The starting design is a helical minibinder of 74 residues, modelled against a bacterial DUF2442 domain-containing protein.

Target: MLIDVVSVKTTPDFQLELAFQNGEQRRFDMRPLLTMRPWSRISSSQLFHRAKIAYGTVIWPGEIDIAPETLYDDSTPL

Starting design: SLDEFIERNAKALREKYPGLSEKDAIKLVLAVRRELRNPGLPGDYSSGRYIGERRPDLAEIYDDLLEYMERANQ

Folding the sequences together gives this model.
Amino acid sequence: MLIDVVSVKTTPDFQLELAFQNGEQRRFDMRPLLTMRPWSRISSSQLFHRAKIAYGTVIWPGEIDIAPETLYDDSTPL
Amino acid sequence: SLDEFIERNAKALREKYPGLSEKDAIKLVLAVRRELRNPGLPGDYSSGRYIGERRPDLAEIYDDLLEYMERANQ
């Protein structure tokens, strides 16, 4: 299922609070990914909190993105 | 830039596959780009797996685009 993310907020403890195009709101824990490439490149608080929406998913500085299906499949409801 | 990369490749893909929507073309370009930039990621993070499972109608286009971009990058 190819699903769009429409909004993102970050938290101080490296969570993503997401709204999806289907109306669901979910929380995704980025901390396990911040130790692996490519997301280790945005593991600092300054870079992590610059997350934004582009092309239906979350993107960070350095053109680092993540599959929206990963965000949906591994998140929990808010 | 990412915007220029997506615009160029999605346009080229839609010229080859005229029935392909702009939204689907953009998603395919991004999925292939993720695969090429992040080789060796566990399958749970693989956009190719998601396409094969949820949009098998796009799987051949995904594979064609992946092969094309592998040649262009190498």

The binder's first two helices gather Ile6, Ile26 and Leu30 around target Tyr55. Along the second helix, Lys27, Arg33 and Arg34 form salt bridges with target Asp4, Glu63 and Asp65, respectively. The following loop lies against target Pro38 and Trp39, and the third helix reaches target Glu69 and Thr70.

All structures and binding effects described here come from computation, not from laboratory measurement. Each mutant is compared with the baseline, the best design so far. Residues belong to the binder unless marked as the target's.

## Position 50

With lysine in place of Tyr50, in the third helix, predicted affinity is higher. The tyrosine rests against target Ala67, Glu69 and Thr70 and hydrogen-bonds to the threonine. Lysine still touches target Glu69 and Thr70 and adds a salt bridge to target Asp73, so a positive charge probably suits this acidic patch better than a ring. Elsewhere, Lys27 gains a hydrogen bond to the backbone of target Ile3, and the Asp44 backbone gains one to target Thr70. This mutant becomes the baseline.

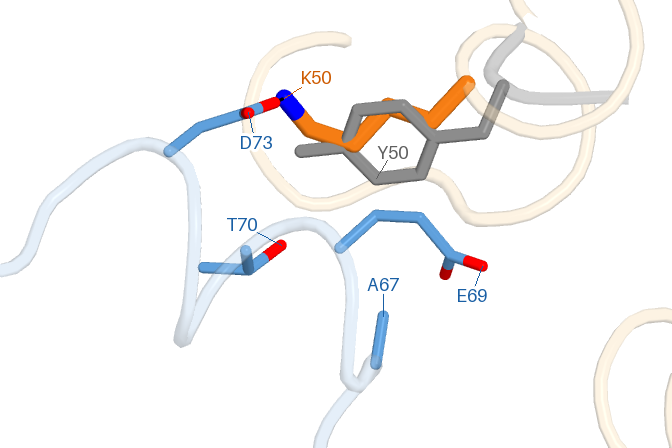
Lysine (orange) in place of Tyr50 (gray), with target Ala67, Glu69, Thr70 and Asp73 (blue). Dashes in these pictures mark polar contacts in a single prediction; the text counts only contacts that most of the models share.

## Positions 47 and 51

A mutant with valine in place of Ser47 and phenylalanine in place of Ile51 comes out behind in the prediction. Valine loses the serine's light touch on target Ala67, while phenylalanine meets target Leu2 as isoleucine does. Away from these third-helix sites, Ile26 leaves target Tyr55, and hydrogen bonds to target Ile3 and Gln21 disappear. Neither change can be blamed alone.

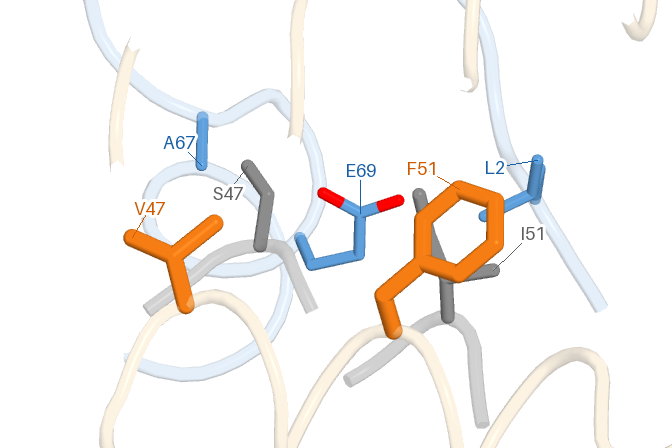
Valine in place of Ser47 and phenylalanine in place of Ile51, with target Leu2, Ala67 and Glu69.

## Positions 2 and 38

Arginine in place of Leu2, together with isoleucine in place of Asn38, weakens the modelled interaction. In the loop, isoleucine adds contact with target Trp39. In the first helix, however, arginine only grazes target Tyr55, giving up the leucine's packing and backbone hydrogen bond to target Glu63. That loss may outweigh the gain, though the effects are not separated.

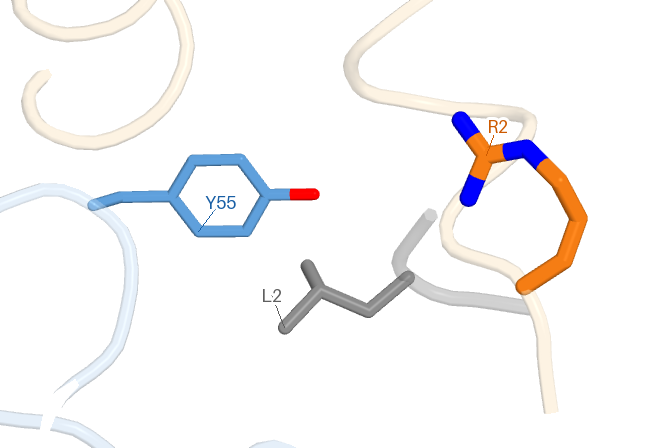
Arginine in place of Leu2 near target Tyr55, with the old binder superimposed on the new pose.

## Positions 3 and 34

Predicted affinity is far lower with glutamine in place of Asp3 and alanine in place of Arg34. In the baseline, Asp3 hydrogen-bonds to target Tyr55, and Arg34 lies along target Asp65, Ile66 and Ala67, pairing with the aspartate. Losing that long, charged side chain is a plausible cause, but the mutant carries both changes and cannot be placed reliably on the target.

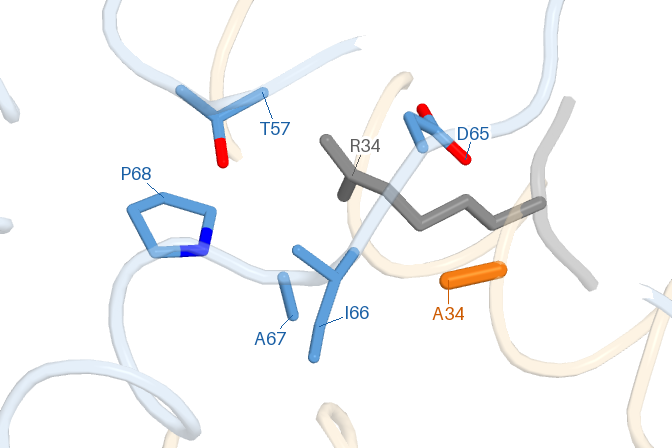
Alanine in place of Arg34, with target Asp65, Ile66 and Ala67.

## Positions 6 and 19

Valine in place of Ile6 and lysine in place of Gly19 leave predicted affinity about the same. The smaller valine still reaches target Tyr55, and loop position 19 makes no lasting contact either way. A tie leaves the baseline as it is.

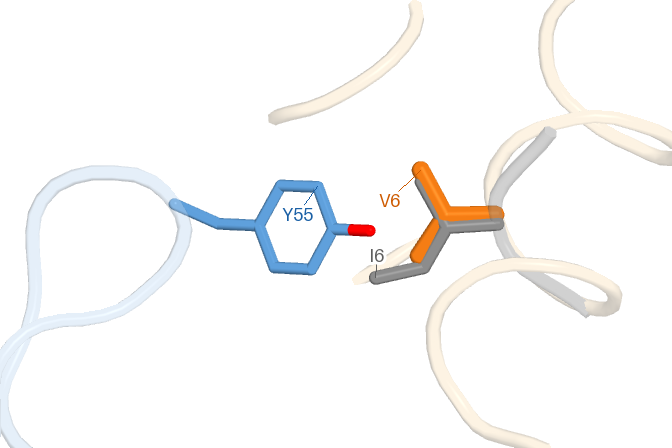
Valine in place of Ile6, beside target Tyr55.

## Position 23

The modelled interaction gets weaker with isoleucine in place of Lys23. From the second helix, the lysine forms a salt bridge with target Asp4 and a hydrogen bond with target Gln21. Isoleucine can make neither, which likely explains the decline. Ile26 also loses contact with target Tyr55.

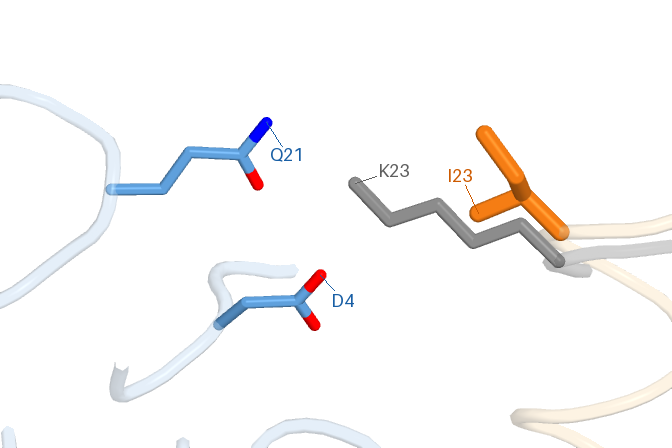
Isoleucine in place of Lys23, with target Asp4 and Gln21.

## Position 2

Isoleucine in place of Leu2 comes out level in the prediction. It keeps both the packing and the backbone hydrogen bond to target Glu63, as is reasonable for a side chain of similar size and character.

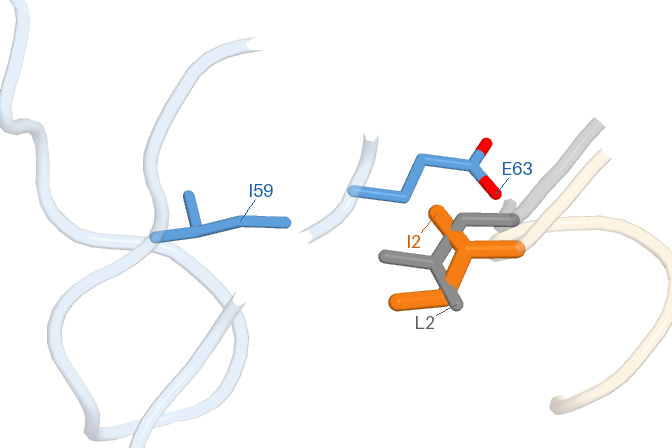
Isoleucine in place of Leu2, with target Ile59 and Glu63.

## Position 41

With tryptophan in place of Leu41, predicted affinity hardly moves. The larger loop residue stays on target Trp39, reaches target Met36 and hydrogen-bonds to the backbone of target Arg37. Meanwhile Tyr45 leaves target Met36 and Asp44 loses its bond to target Thr70, so gains and losses may cancel.

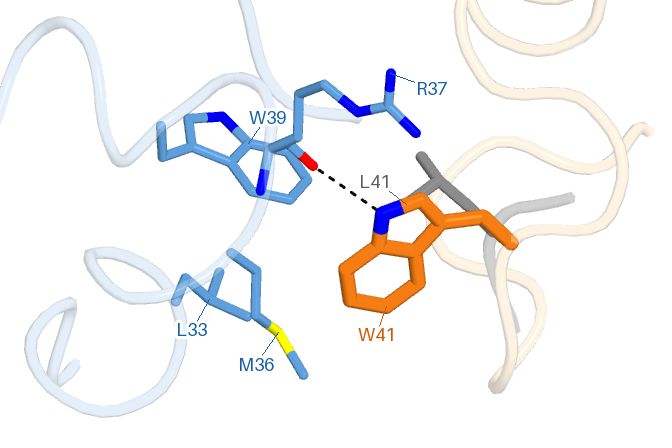
Tryptophan in place of Leu41, with target Leu33, Met36, Arg37 and Trp39.

## Position 47

Tryptophan in place of Ser47 comes out far behind in the prediction. Where serine just brushes target Ala67, tryptophan presses against target Leu2 and Glu69 and hydrogen-bonds to the glutamate. Asp44 and Tyr45 lose the same contacts as in the previous mutant, so the contacts alone do not explain the drop. The bulky ring may crowd the interface.

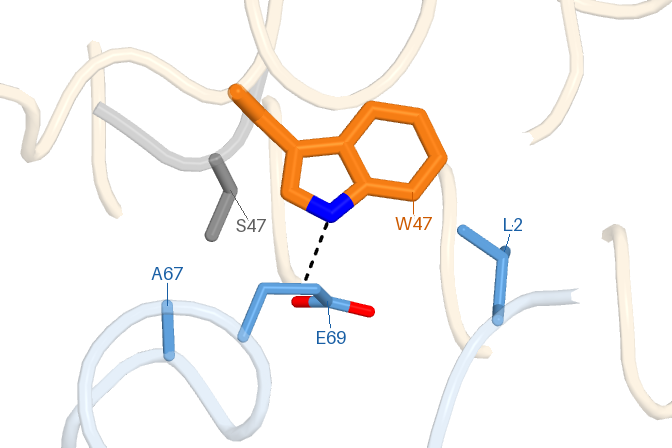
Tryptophan in place of Ser47, with target Leu2, Ala67 and Glu69.

## Positions 27 and 63

With arginine in place of Lys27 and asparagine in place of Asp63, the modelled interaction gets stronger. Arginine retains the lysine's contacts with target Leu2, Ile3 and Asp4, and adds packing against target Pro68 and a salt bridge to target Glu69. Its broad guanidinium group seems well suited to spanning the acidic residues. Position 63, in the fourth helix, makes no steady contact, but removing a negative charge could also help against an acidic surface. Both changes enter the baseline, their shares unresolved.

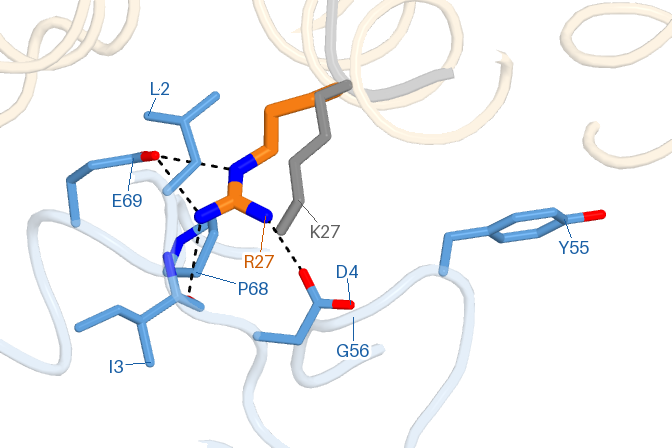
Arginine in place of Lys27, with target Leu2, Ile3, Asp4, Pro68 and Glu69.

## Positions 27 and 50

Tyrosine in place of Arg27 and threonine in place of Lys50 make predicted affinity much lower. Both new residues touch target Glu69, and tyrosine hydrogen-bonds to it, but the salt bridges from these positions to target Asp4, Glu69 and Asp73 are gone. Taken together, neutral side chains appear to be poor substitutes for the charges.

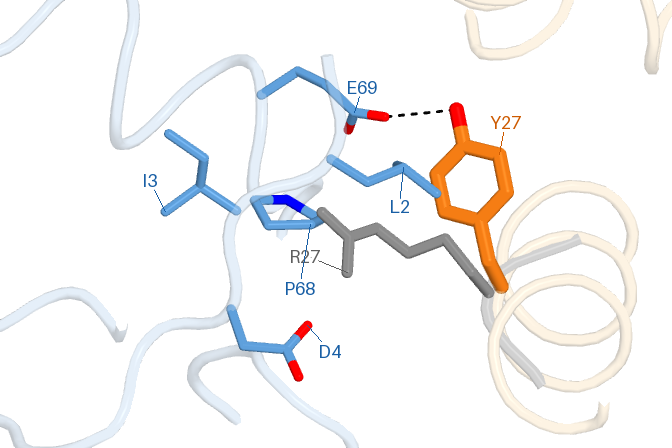
Tyrosine in place of Arg27, with target Leu2, Ile3, Asp4, Pro68 and Glu69.

## Positions 1 and 54

The mutant with methionine in place of Ser1 and lysine in place of Arg54 falls far behind in the prediction. Lysine preserves the arginine's contacts with target Leu2, Glu69 and Asp73, and adds a backbone hydrogen bond to target Met1. At the binder's amino terminus, position 1 shifts its faint contact from target Glu63 to target Tyr55. Binder Leu2 loses its hold on target Glu63, and Asp3 comes near that like charge. This rearrangement may be the cost, though neither change is tested alone.

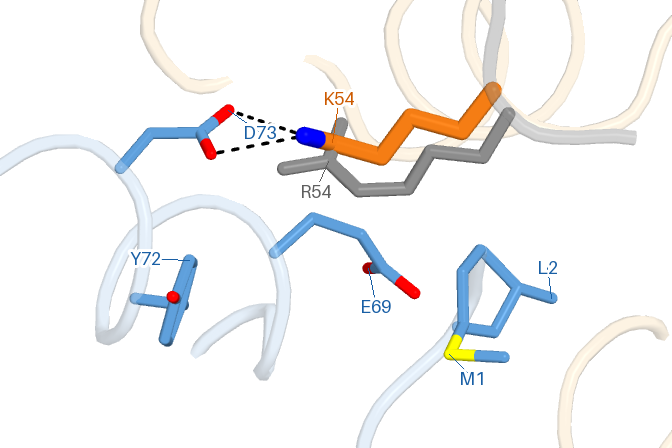
Lysine in place of Arg54, with target Met1, Leu2, Glu69 and Asp73.

## Position 47 again

Alanine in place of Ser47 leaves the modelled interaction about as strong. Alanine touches target Glu69, while other contacts are gained and lost. Set beside the tryptophan mutant, this suggests that small size matters more here than the serine hydroxyl.

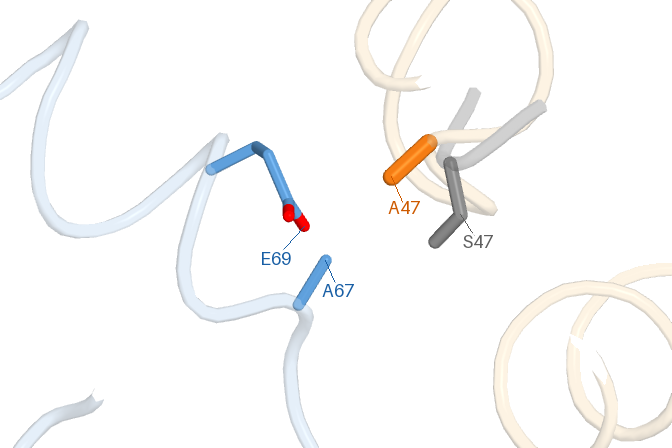
Alanine in place of Ser47, with target Ala67 and Glu69.

## Position 3

Predicted affinity holds steady with methionine in place of Asp3. The hydrogen bond to target Tyr55 gives way to a glancing contact, so it appears dispensable. This points toward the loss of Arg34 as the main problem in the earlier mutant at positions 3 and 34.

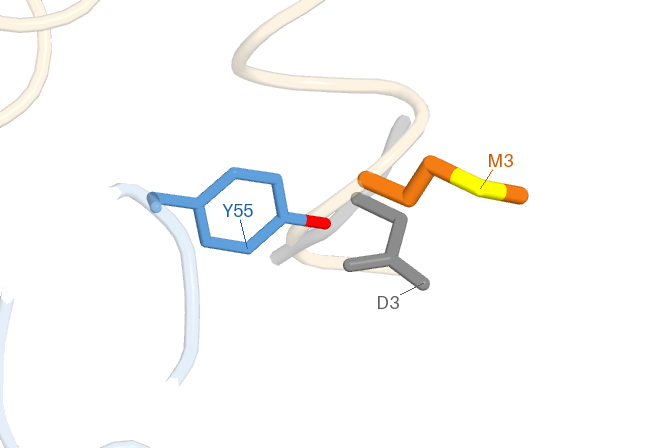
Methionine in place of Asp3, beside target Tyr55.

## Position 1

Histidine in place of Ser1 makes no clear difference to the prediction. Both residues only skim target Glu63 from the tip of the chain.

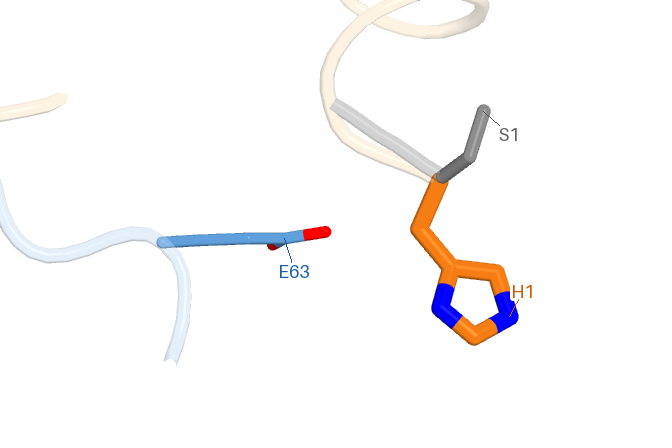
Histidine in place of Ser1, near target Glu63.

## Position 38

With aspartate in place of Asn38, predicted affinity is essentially unchanged. Aspartate stays against target Pro38 and gains a salt bridge to target Arg37, while Arg34 loses contact with target Ile66. The new ion pair may do little more than repay the cost of displacing water.

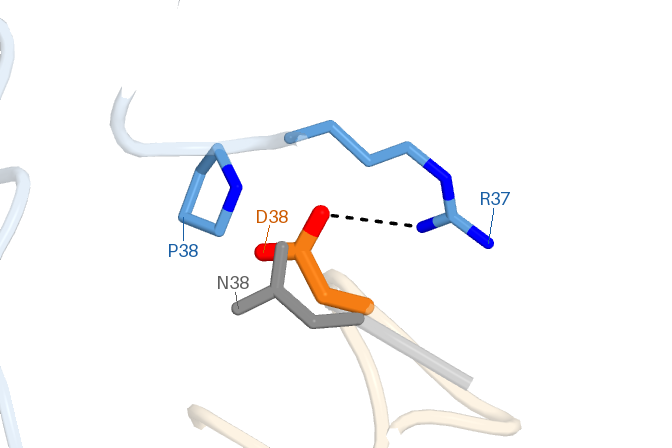
Aspartate in place of Asn38, with target Arg37 and Pro38.

## Position 30

Lysine in place of Leu30 makes the modelled interaction much weaker. Lysine still touches target Tyr55 and even pairs with target Asp65, but binder Leu2 and Arg33 lose hydrogen bonds to target Glu63. A charge within the nonpolar cluster around the tyrosine probably costs more than its salt bridge returns.

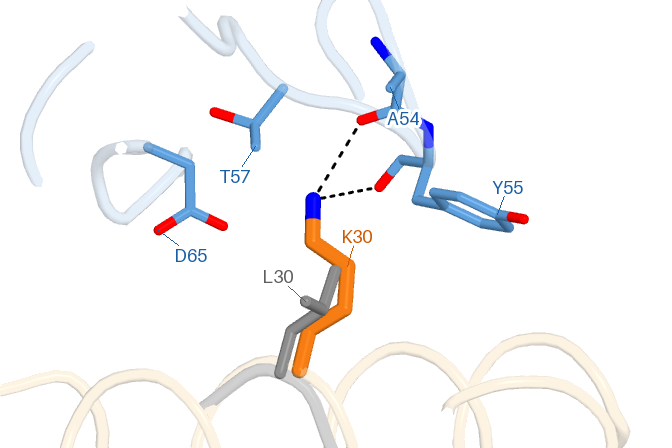
Lysine in place of Leu30, with target Tyr55, Thr57 and Asp65.

## Position 26

Valine in place of Ile26 ties with the baseline in the prediction. Though one carbon smaller, it remains against target Tyr55, much as valine does at position 6.

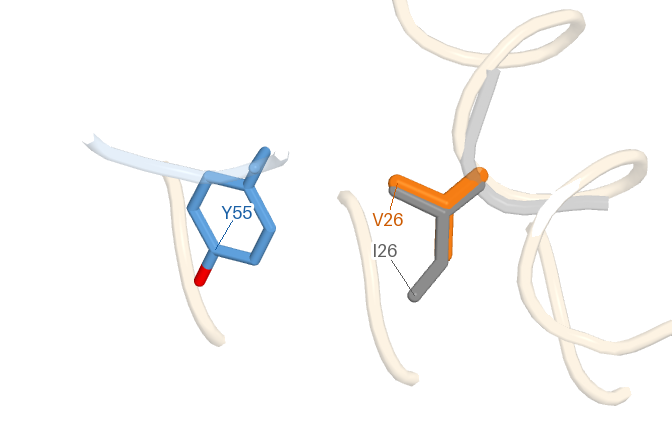
Valine in place of Ile26, beside target Tyr55.

## What the predictions favor

The best design carries arginine in place of Lys27, lysine in place of Tyr50 and asparagine in place of Asp63. It comes out far ahead of the start in the prediction, with a confidently modelled interface.

Final design: SLDEFIERNAKALREKYPGLSEKDAIRLVLAVRRELRNPGLPGDYSSGRKIGERRPDLAEIYNDLLEYMERANQ

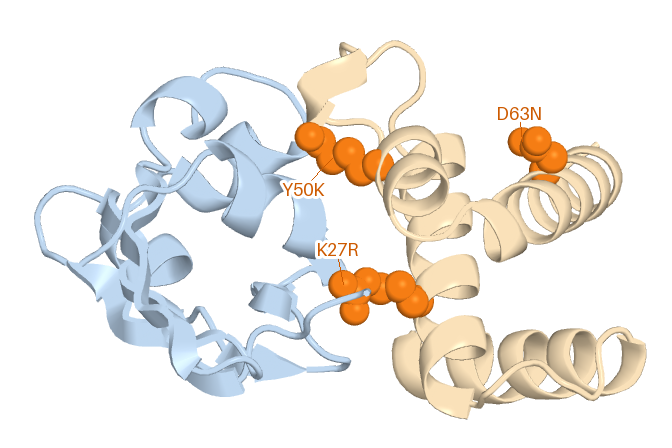
The final complex, with the target pale blue, the binder pale orange and the changed side chains as orange spheres.

The predictions favor long, positive side chains facing the target's acidic residues: Lys23 and Arg27 at target Asp4, Arg27 also at target Glu69, and Lys50 and Arg54 at target Asp73. Arg33 and Arg34 continue the pattern at target Glu63 and Asp65, although neither is tested alone. Around target Tyr55, they favor aliphatic residues at positions 6, 26 and 30, with valine sufficient at 6 or 26. Leucine or isoleucine serves at position 2, and serine or alanine at position 47.

The changes to avoid are a positive charge at position 30, bulk at position 47 and removal of the basic side chains that pair with the target's acids. Positions 1, 3, 38 and 41 each tolerate a single change without predicted gain, and an extra contact there is not enough to expect tighter binding.